The target is bacterial dephospho-CoA kinase.

Target sequence: MLVIGLTGGIGTGKSEVARLLKAQGAALVGADELGHEAYKPQSKGWHQVVEAFGPEVLTSSGEVDRQTLGKIVFADRAKLEALNRIVHPLIGEAIRDRIGVLAQKGTAVVVVEAALLLEAGWDVHVDEIWVTVAAEDEAVARAVSRGRLTEEEARVRVRSQMAQEDRVERASVVIDNNGSLEELQGRIASLWRQRIDQKP

Starting minibinder: SRRRIRRLRRRLRRLRREYRALLRIQARFLRRHRSSGMSQEIKVIFRFMINDLLDNVEDQYAAASDALDAAIAAQ

Folding the sequences together gives this model.
Amino acid sequence: MLVIGLTGGIGTGKSEVARLLKAQGAALVGADELGHEAYKPQSKGWHQVVEAFGPEVLTSSGEVDRQTLGKIVFADRAKLEALNRIVHPLIGEAIRDRIGVLAQKGTAVVVVEAALLLEAGWDVHVDEIWVTVAAEDEAVARAVSRGRLTEEEARVRVRSQMAQEDRVERASVVIDNNGSLEELQGRIASLWRQRIDQKP
Amino acid sequence: SRRRIRRLRRRLRRLRREYRALLRIQARFLRRHRSSGMSQEIKVIFRFMINDLLDNVEDQYAAASDALDAAIAAQ
């Protein structure tokens, strides 16, 4: 089984590449989704969050109110550290468990899609690191279009991430997404043939 | 209606203020906690939390903006 870690900055097309790889036959593991599931109601993480932060961080439906929790932890470094001690191990555990289940099913290719793959050290779970890249102005334009942001807001957001060259330095495969969707689709199909279909 | 249009415009202004407030929180945090071996984990949980909130406001803003466009076109 080949495990691909897929990452990339805002506006570089990470989600589109994940969709194209799934269309080729890969199974997807969304690490951001697992992060939100880490403290869904009645989970181990939910109980730990309520114990650490009190029931006032819950919505009326019993879910963790992420905005309320954010206000608390952004203002208090010690509380942010406490949240990390709860959440970080749970996400790592969930990634390992999903990969293990897919391996037992005889899955040929797994894609772990994670915006923070490298920063979080989740690359220890993968065989290859694939990085989506785009020119900054293209990434900004896509963020403006998608989110109806001003150019200034989008540029702040794009520039607040890990530097693209630092991601590329860690990459096994670099996927350039400065062209059309058709060009990207052809690139993904070619990579699949080269690295997946031709591997023993 | 004109009442719906006014409500949507107020919502968009509120969401924009909220979004810019989150961007300021991000900027202050990242300035103060530049890379070190011990602070890297804290930067990760911060980025996870702030990105989730920023994405959520973006989604709400886009939806409200689409609704406003439709309400104006229906006049």

All structures and outcomes here are computed predictions, untested by experiment.

Is a binder with Ile42→Val at least as good as the starting design?

Prediction: Yes, it surpasses it. On the binder's second helix, valine keeps isoleucine's contacts with target Leu80 and Glu81 and adds Asn84, while binder Glu41 reaches target His88. The smaller side chain may let the helix settle closer. This design becomes the template, the basis for further edits.

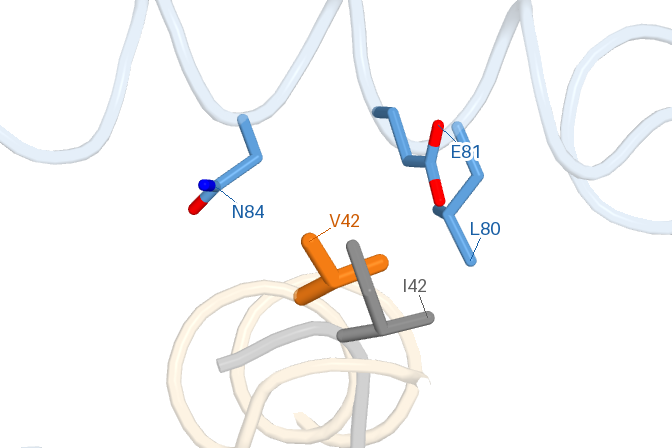
Ile42→Val beside target Leu80, Glu81 and Asn84, with the old side chain gray, the new one orange and target residues blue. Only one of the repeated predictions is pictured each time, with dashes for its possible hydrogen bonds; a bond that most other predictions lack is treated as absent in the text.

Would Tyr19→His + Met49→Tyr hold the target more firmly?

Prediction: No, far less firmly. On the first helix, histidine keeps target Glu153 but loses Leu149 and Arg157. On the second, tyrosine retains methionine's greasy partners, target Leu69, Val73, Phe74 and Leu83, and adds a hydrogen bond to Arg66's backbone. Lost coverage or a crowded pocket could be responsible.

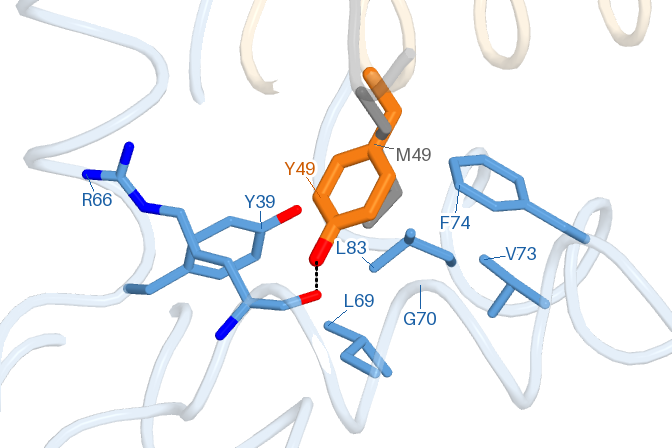
Met49→Tyr among target residues including Arg66, Leu69, Phe74 and Leu83.

How does Ser65→Ala compare with the template?

Prediction: It probably matches it. This second-helix serine hydrogen-bonds to target Arg148, whereas alanine simply rests against it. The bond appears dispensable, but the template stays unchanged.

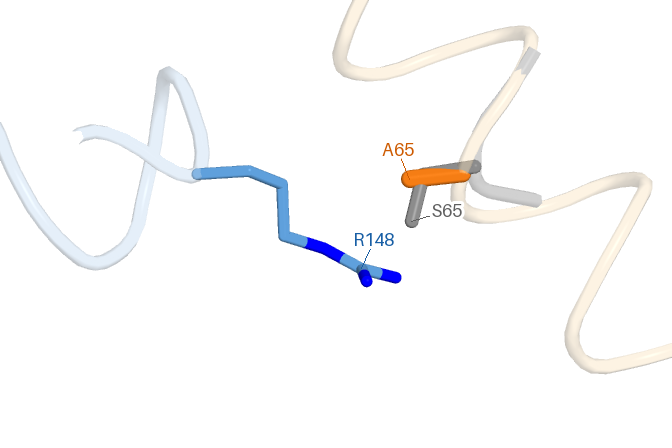
Ser65→Ala beside target Arg148.

What does Arg16→Ala + Arg47→Ser do to binding?

Prediction: Most likely it hurts. Binder Arg16, on the first helix, gives up a salt bridge to target Glu153 and a hydrogen bond to Arg148's backbone. On the second, Ser47 still touches target Leu116 but loses the bond to Ser160's backbone. Both replacements are probably too short to make these links.

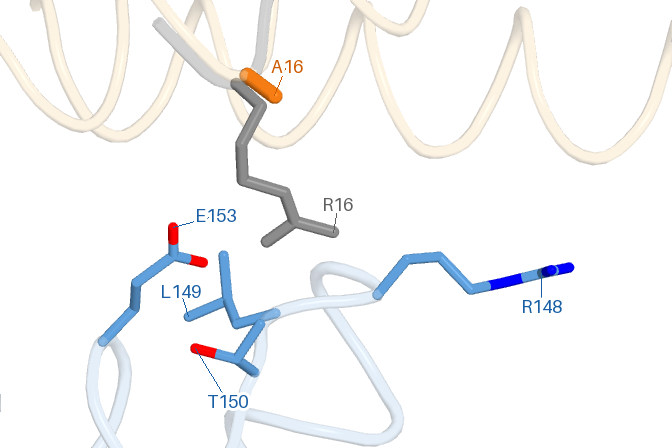
Arg16→Ala near target Arg148 and Glu153.

Does Arg16→Ala + Tyr19→Leu at least equal the template?

Prediction: No, it falls short. Alanine again makes no lasting contact, and leucine keeps only target Leu149, losing Glu153 and Arg157. Both edits thin the first helix's hold around Glu153, so their shares cannot be separated.

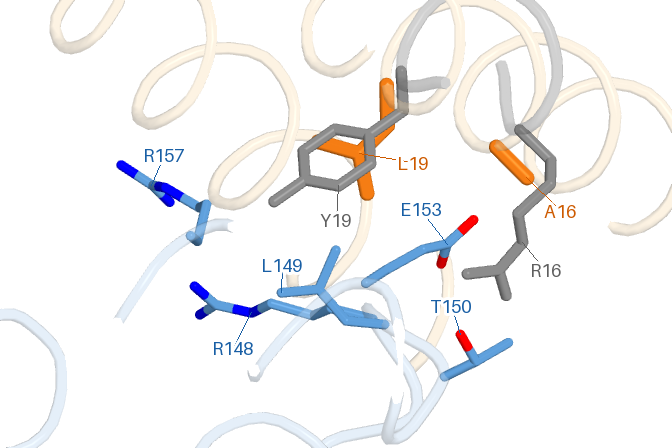
Tyr19→Leu + Arg16→Ala near target Leu149, Glu153 and Arg157.

Would Tyr19→Pro + Ile50→Leu tighten the grip?

Prediction: No, it loosens it greatly. Proline retains only target Leu149 and, lacking a backbone NH, may distort the first helix. On the second, Leu50 only grazes target Phe74, which isoleucine lay against. Either change could matter.

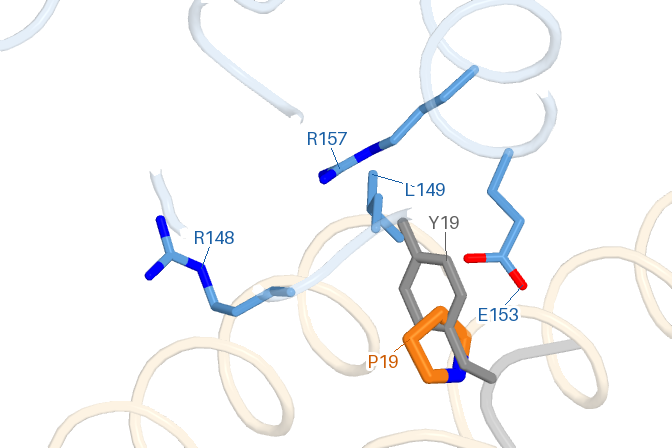
Tyr19→Pro near target Leu149, Glu153 and Arg157.

How does Phe46→Met measure up?

Prediction: It probably underperforms the template. Both side chains reach from the second helix to target Phe74 and Leu80, but nearby binder Phe29 loses target Leu80, and Ile45 loses Leu83. A rigid ring may organize this hydrophobic cluster better than a flexible chain.

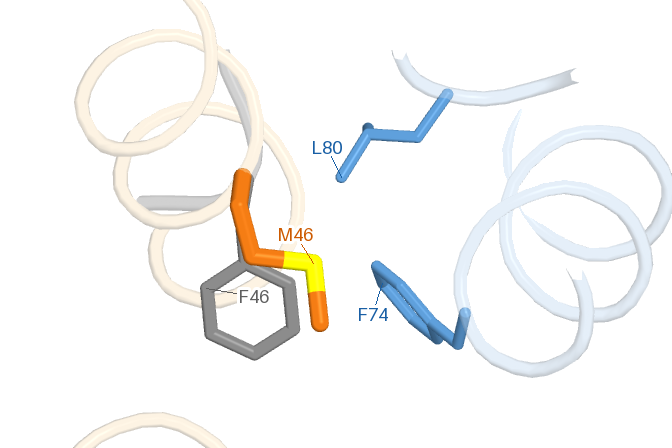
Phe46→Met against target Phe74 and Leu80.

What is the effect of Tyr61→Arg + Ser65→Ala?

Prediction: Positive, most likely. Late in the second helix, tyrosine merely leaned on target Arg148. Arginine hydrogen-bonds to that residue's backbone, touches Leu149 and forms a salt bridge with Glu153, taking over both polar links from binder Arg16. Ala65 again rests against target Arg148. Since that edit was neutral alone, arginine probably supplies the gain. Both edits enter the template.

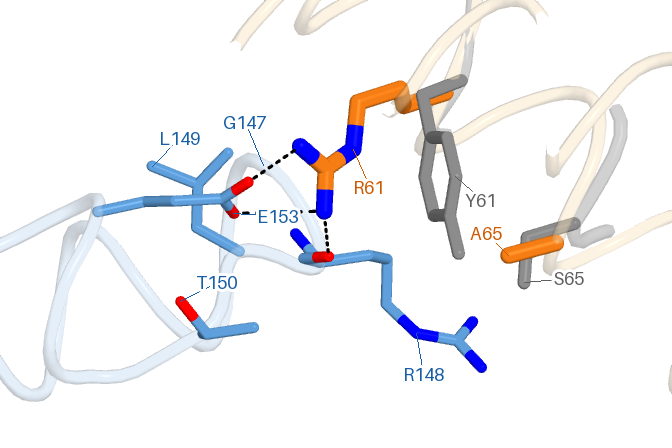
Tyr61→Arg + Ser65→Ala beside target Arg148, Leu149 and Glu153.

Does Leu54→Thr clear the bar set by this template?

Prediction: No, it falls far short. Leucine, midway along the second helix, lies against target Arg157, and with threonine the binder cannot be placed reliably. A short, polar, beta-branched residue may both cover arginine's long stem poorly and weaken the helix.

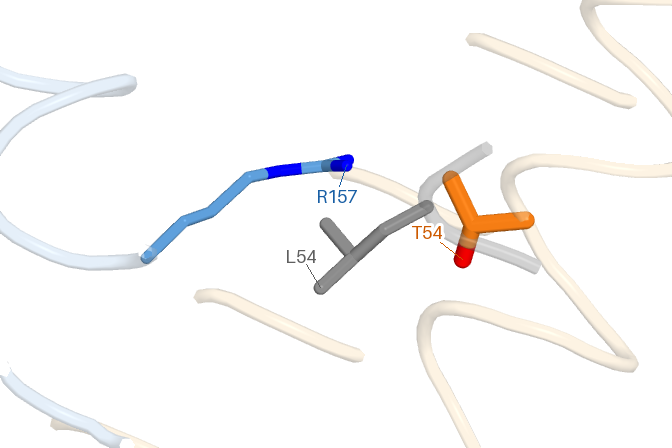
Leu54→Thr near target Arg157.

Would Leu54→Val + Arg61→Tyr bind more firmly?

Prediction: No, much less firmly. Valine still touches target Arg157. Tyrosine returns to leaning on target Arg148, and binder Arg16 resumes its old bonds. Undoing the arginine probably costs something, and the size of the drop suggests that valine, beta-branched like threonine, does too.

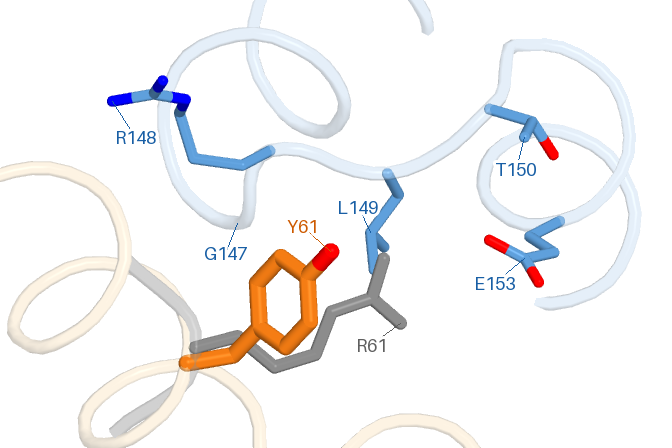
Arg61→Tyr near target Arg148, Leu149 and Glu153.

How does Phe48→Ser + Asn51→Leu fare against the template?

Prediction: It probably does far worse. No dependable binding arrangement emerges. These second-helix edits remove a ring that covered target Asp32, Gly35 and His36, and an amide that hydrogen-bonded to Arg157. Serine lacks the bulk and leucine the polarity, so either could be the cause.

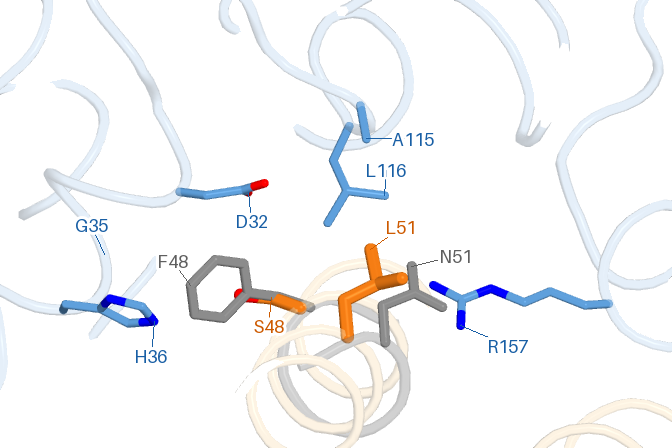
Phe48→Ser + Asn51→Leu near target Asp32, Gly35, His36 and Arg157.

What impact does Phe48→Trp have?

Prediction: Negligible, most likely. The larger ring keeps target Gly35 and His36, loses Asp32 and reaches Tyr39, Val87 and Ile91, while binder Ile45 trades target Val87 for His88. There seems to be room here, but filling it brings no clear gain. The template keeps phenylalanine.

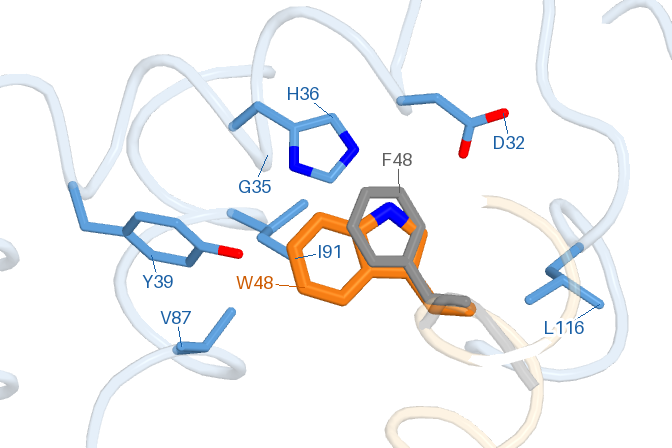
Phe48→Trp among target residues including His36, Tyr39, Val87 and Ile91.

Is Met49→Arg at least as good as the template?

Prediction: No, it is far behind. Methionine nestles among target Leu69, Val73, Phe74 and Leu83, whereas the arginine design finds no convincing position. Burying a charge in this oily pocket, near target Arg66, is probably costly.

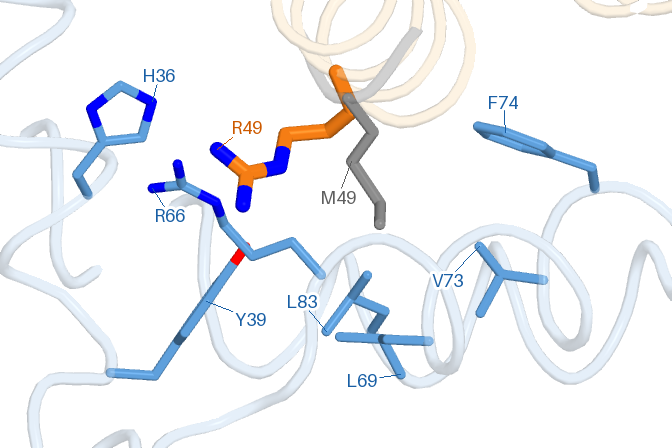
Met49→Arg, laid onto the earlier design's pose, among target Leu69, Val73, Phe74 and Leu83.

Would Val44→Leu + Arg61→Leu strengthen the hold?

Prediction: No, it weakens it sharply. Early in the second helix, Leu44 adds target Leu116 to valine's Glu119 and Ala120, but binder Glu41 and Val42 lose target His88 and Asn84. Leu61 only brushes target Gly147 and Leu149, leaving the polar links to binder Arg16. Crowding at one end and lost bonds at the other may both contribute.

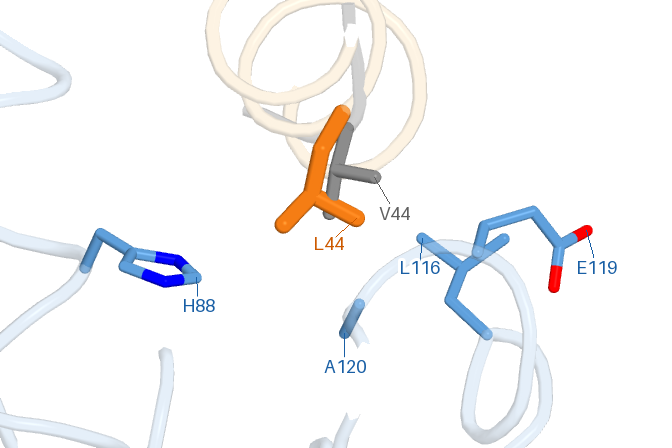
Val44→Leu beside target Leu116, Glu119 and Ala120.

How does Glu18→Gln + Val44→Arg compare?

Prediction: It probably trails the template badly. The modelled placement becomes too uncertain to read contacts. First-helix Glu18 had hydrogen-bonded to target Gln67, which glutamine could in principle also do. Arginine is the more drastic change and may not fit valine's spot against target Glu119 and Ala120, though neither edit is tested alone.

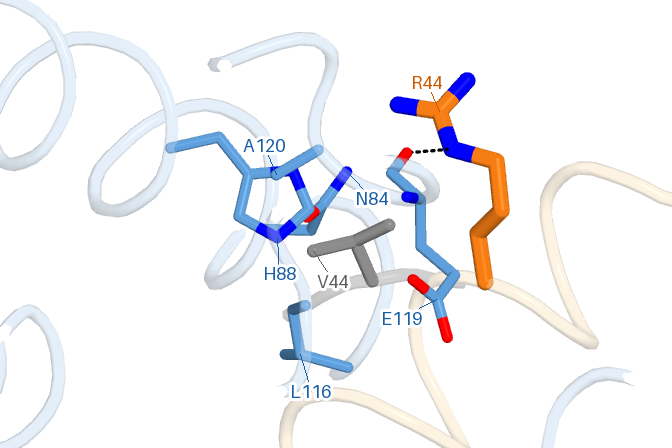
Val44→Arg near target Leu116, Glu119 and Ala120.

How does Ile25→Leu affect binding?

Prediction: Very little, most likely. Either isomer reaches from the first helix to target Phe74, suggesting that greasiness matters more here than exact shape. Binder Leu30 and Phe46 lose target Ser160 and Leu80 respectively, without evident cost. The template keeps isoleucine.

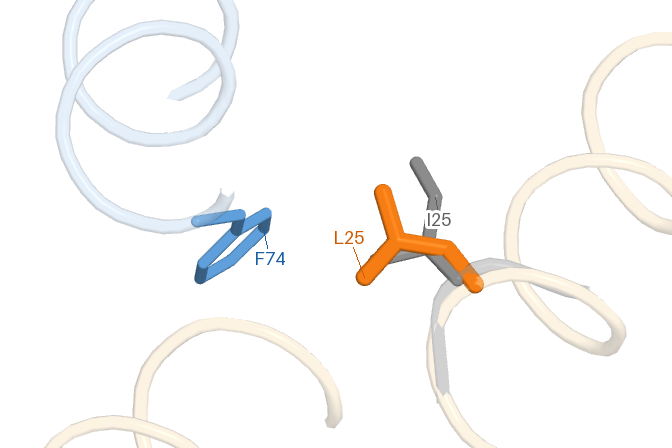
Ile25→Leu against target Phe74.

Does Met38→Glu meet the template's standard?

Prediction: Yes, it matches it. In the loop between the binder's helices, a nonpolar contact with target Arg77 becomes a salt bridge. Binder Glu41, Val42 and Met49 lose target His88, Asn84 and Val73 respectively, perhaps offsetting any benefit. The edit is not carried forward.

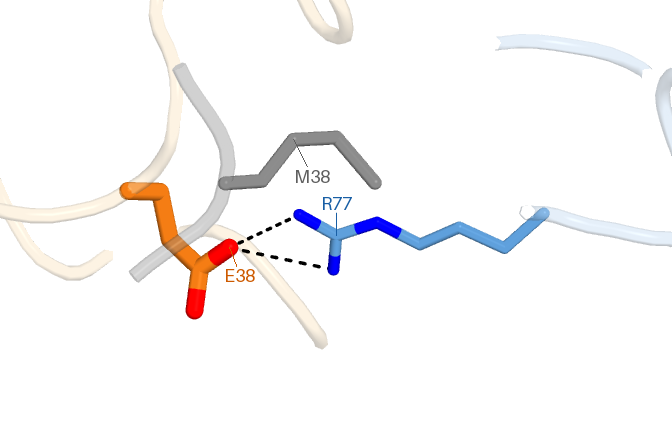
Met38→Glu beside target Arg77, with the old binder laid onto the new pose.

The best design overall carries Ile42→Val + Tyr61→Arg + Ser65→Ala. It is predicted to bind better than the starting design, with a confidently modelled interface.

Final sequence: SRRRIRRLRRRLRRLRREYRALLRIQARFLRRHRSSGMSQEVKVIFRFMINDLLDNVEDQRAAAADALDAAIAAQ

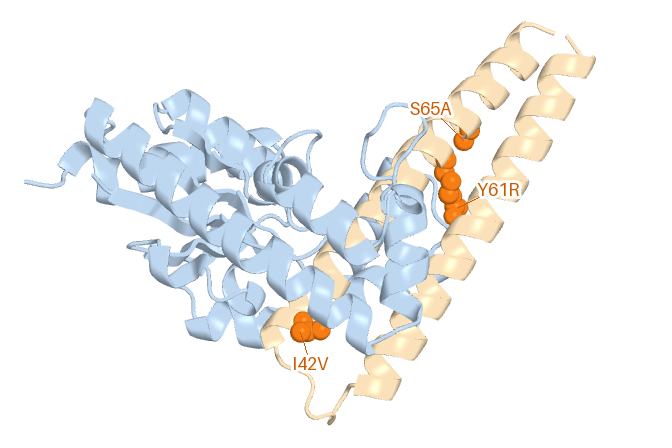
The final complex, with the target pale blue, the binder pale orange and side chains that differ from the start as orange spheres.

The predictions favor a binder whose second helix presents a hydrophobic face to the target patch around Phe74, Leu80 and Leu83. That means a compact valine at binder position 42, a ring at 46 and an uncharged, greasy methionine at 49. Position 48 accepts either phenylalanine or tryptophan over target Gly35 and His36. Further along, they favor leucine at 54 against target Arg157, and arginine at 61 to engage Glu153 and the backbone of Arg148.

Binder positions 25, 38 and 65 tolerate the replacements tried. Arg16, Tyr19 and Val44 look worth keeping, though they were only ever changed alongside other residues. The predictions argue against a buried charge at 49, short beta-branched residues at 54 and, more tentatively, extra bulk at 44 or proline in the first helix.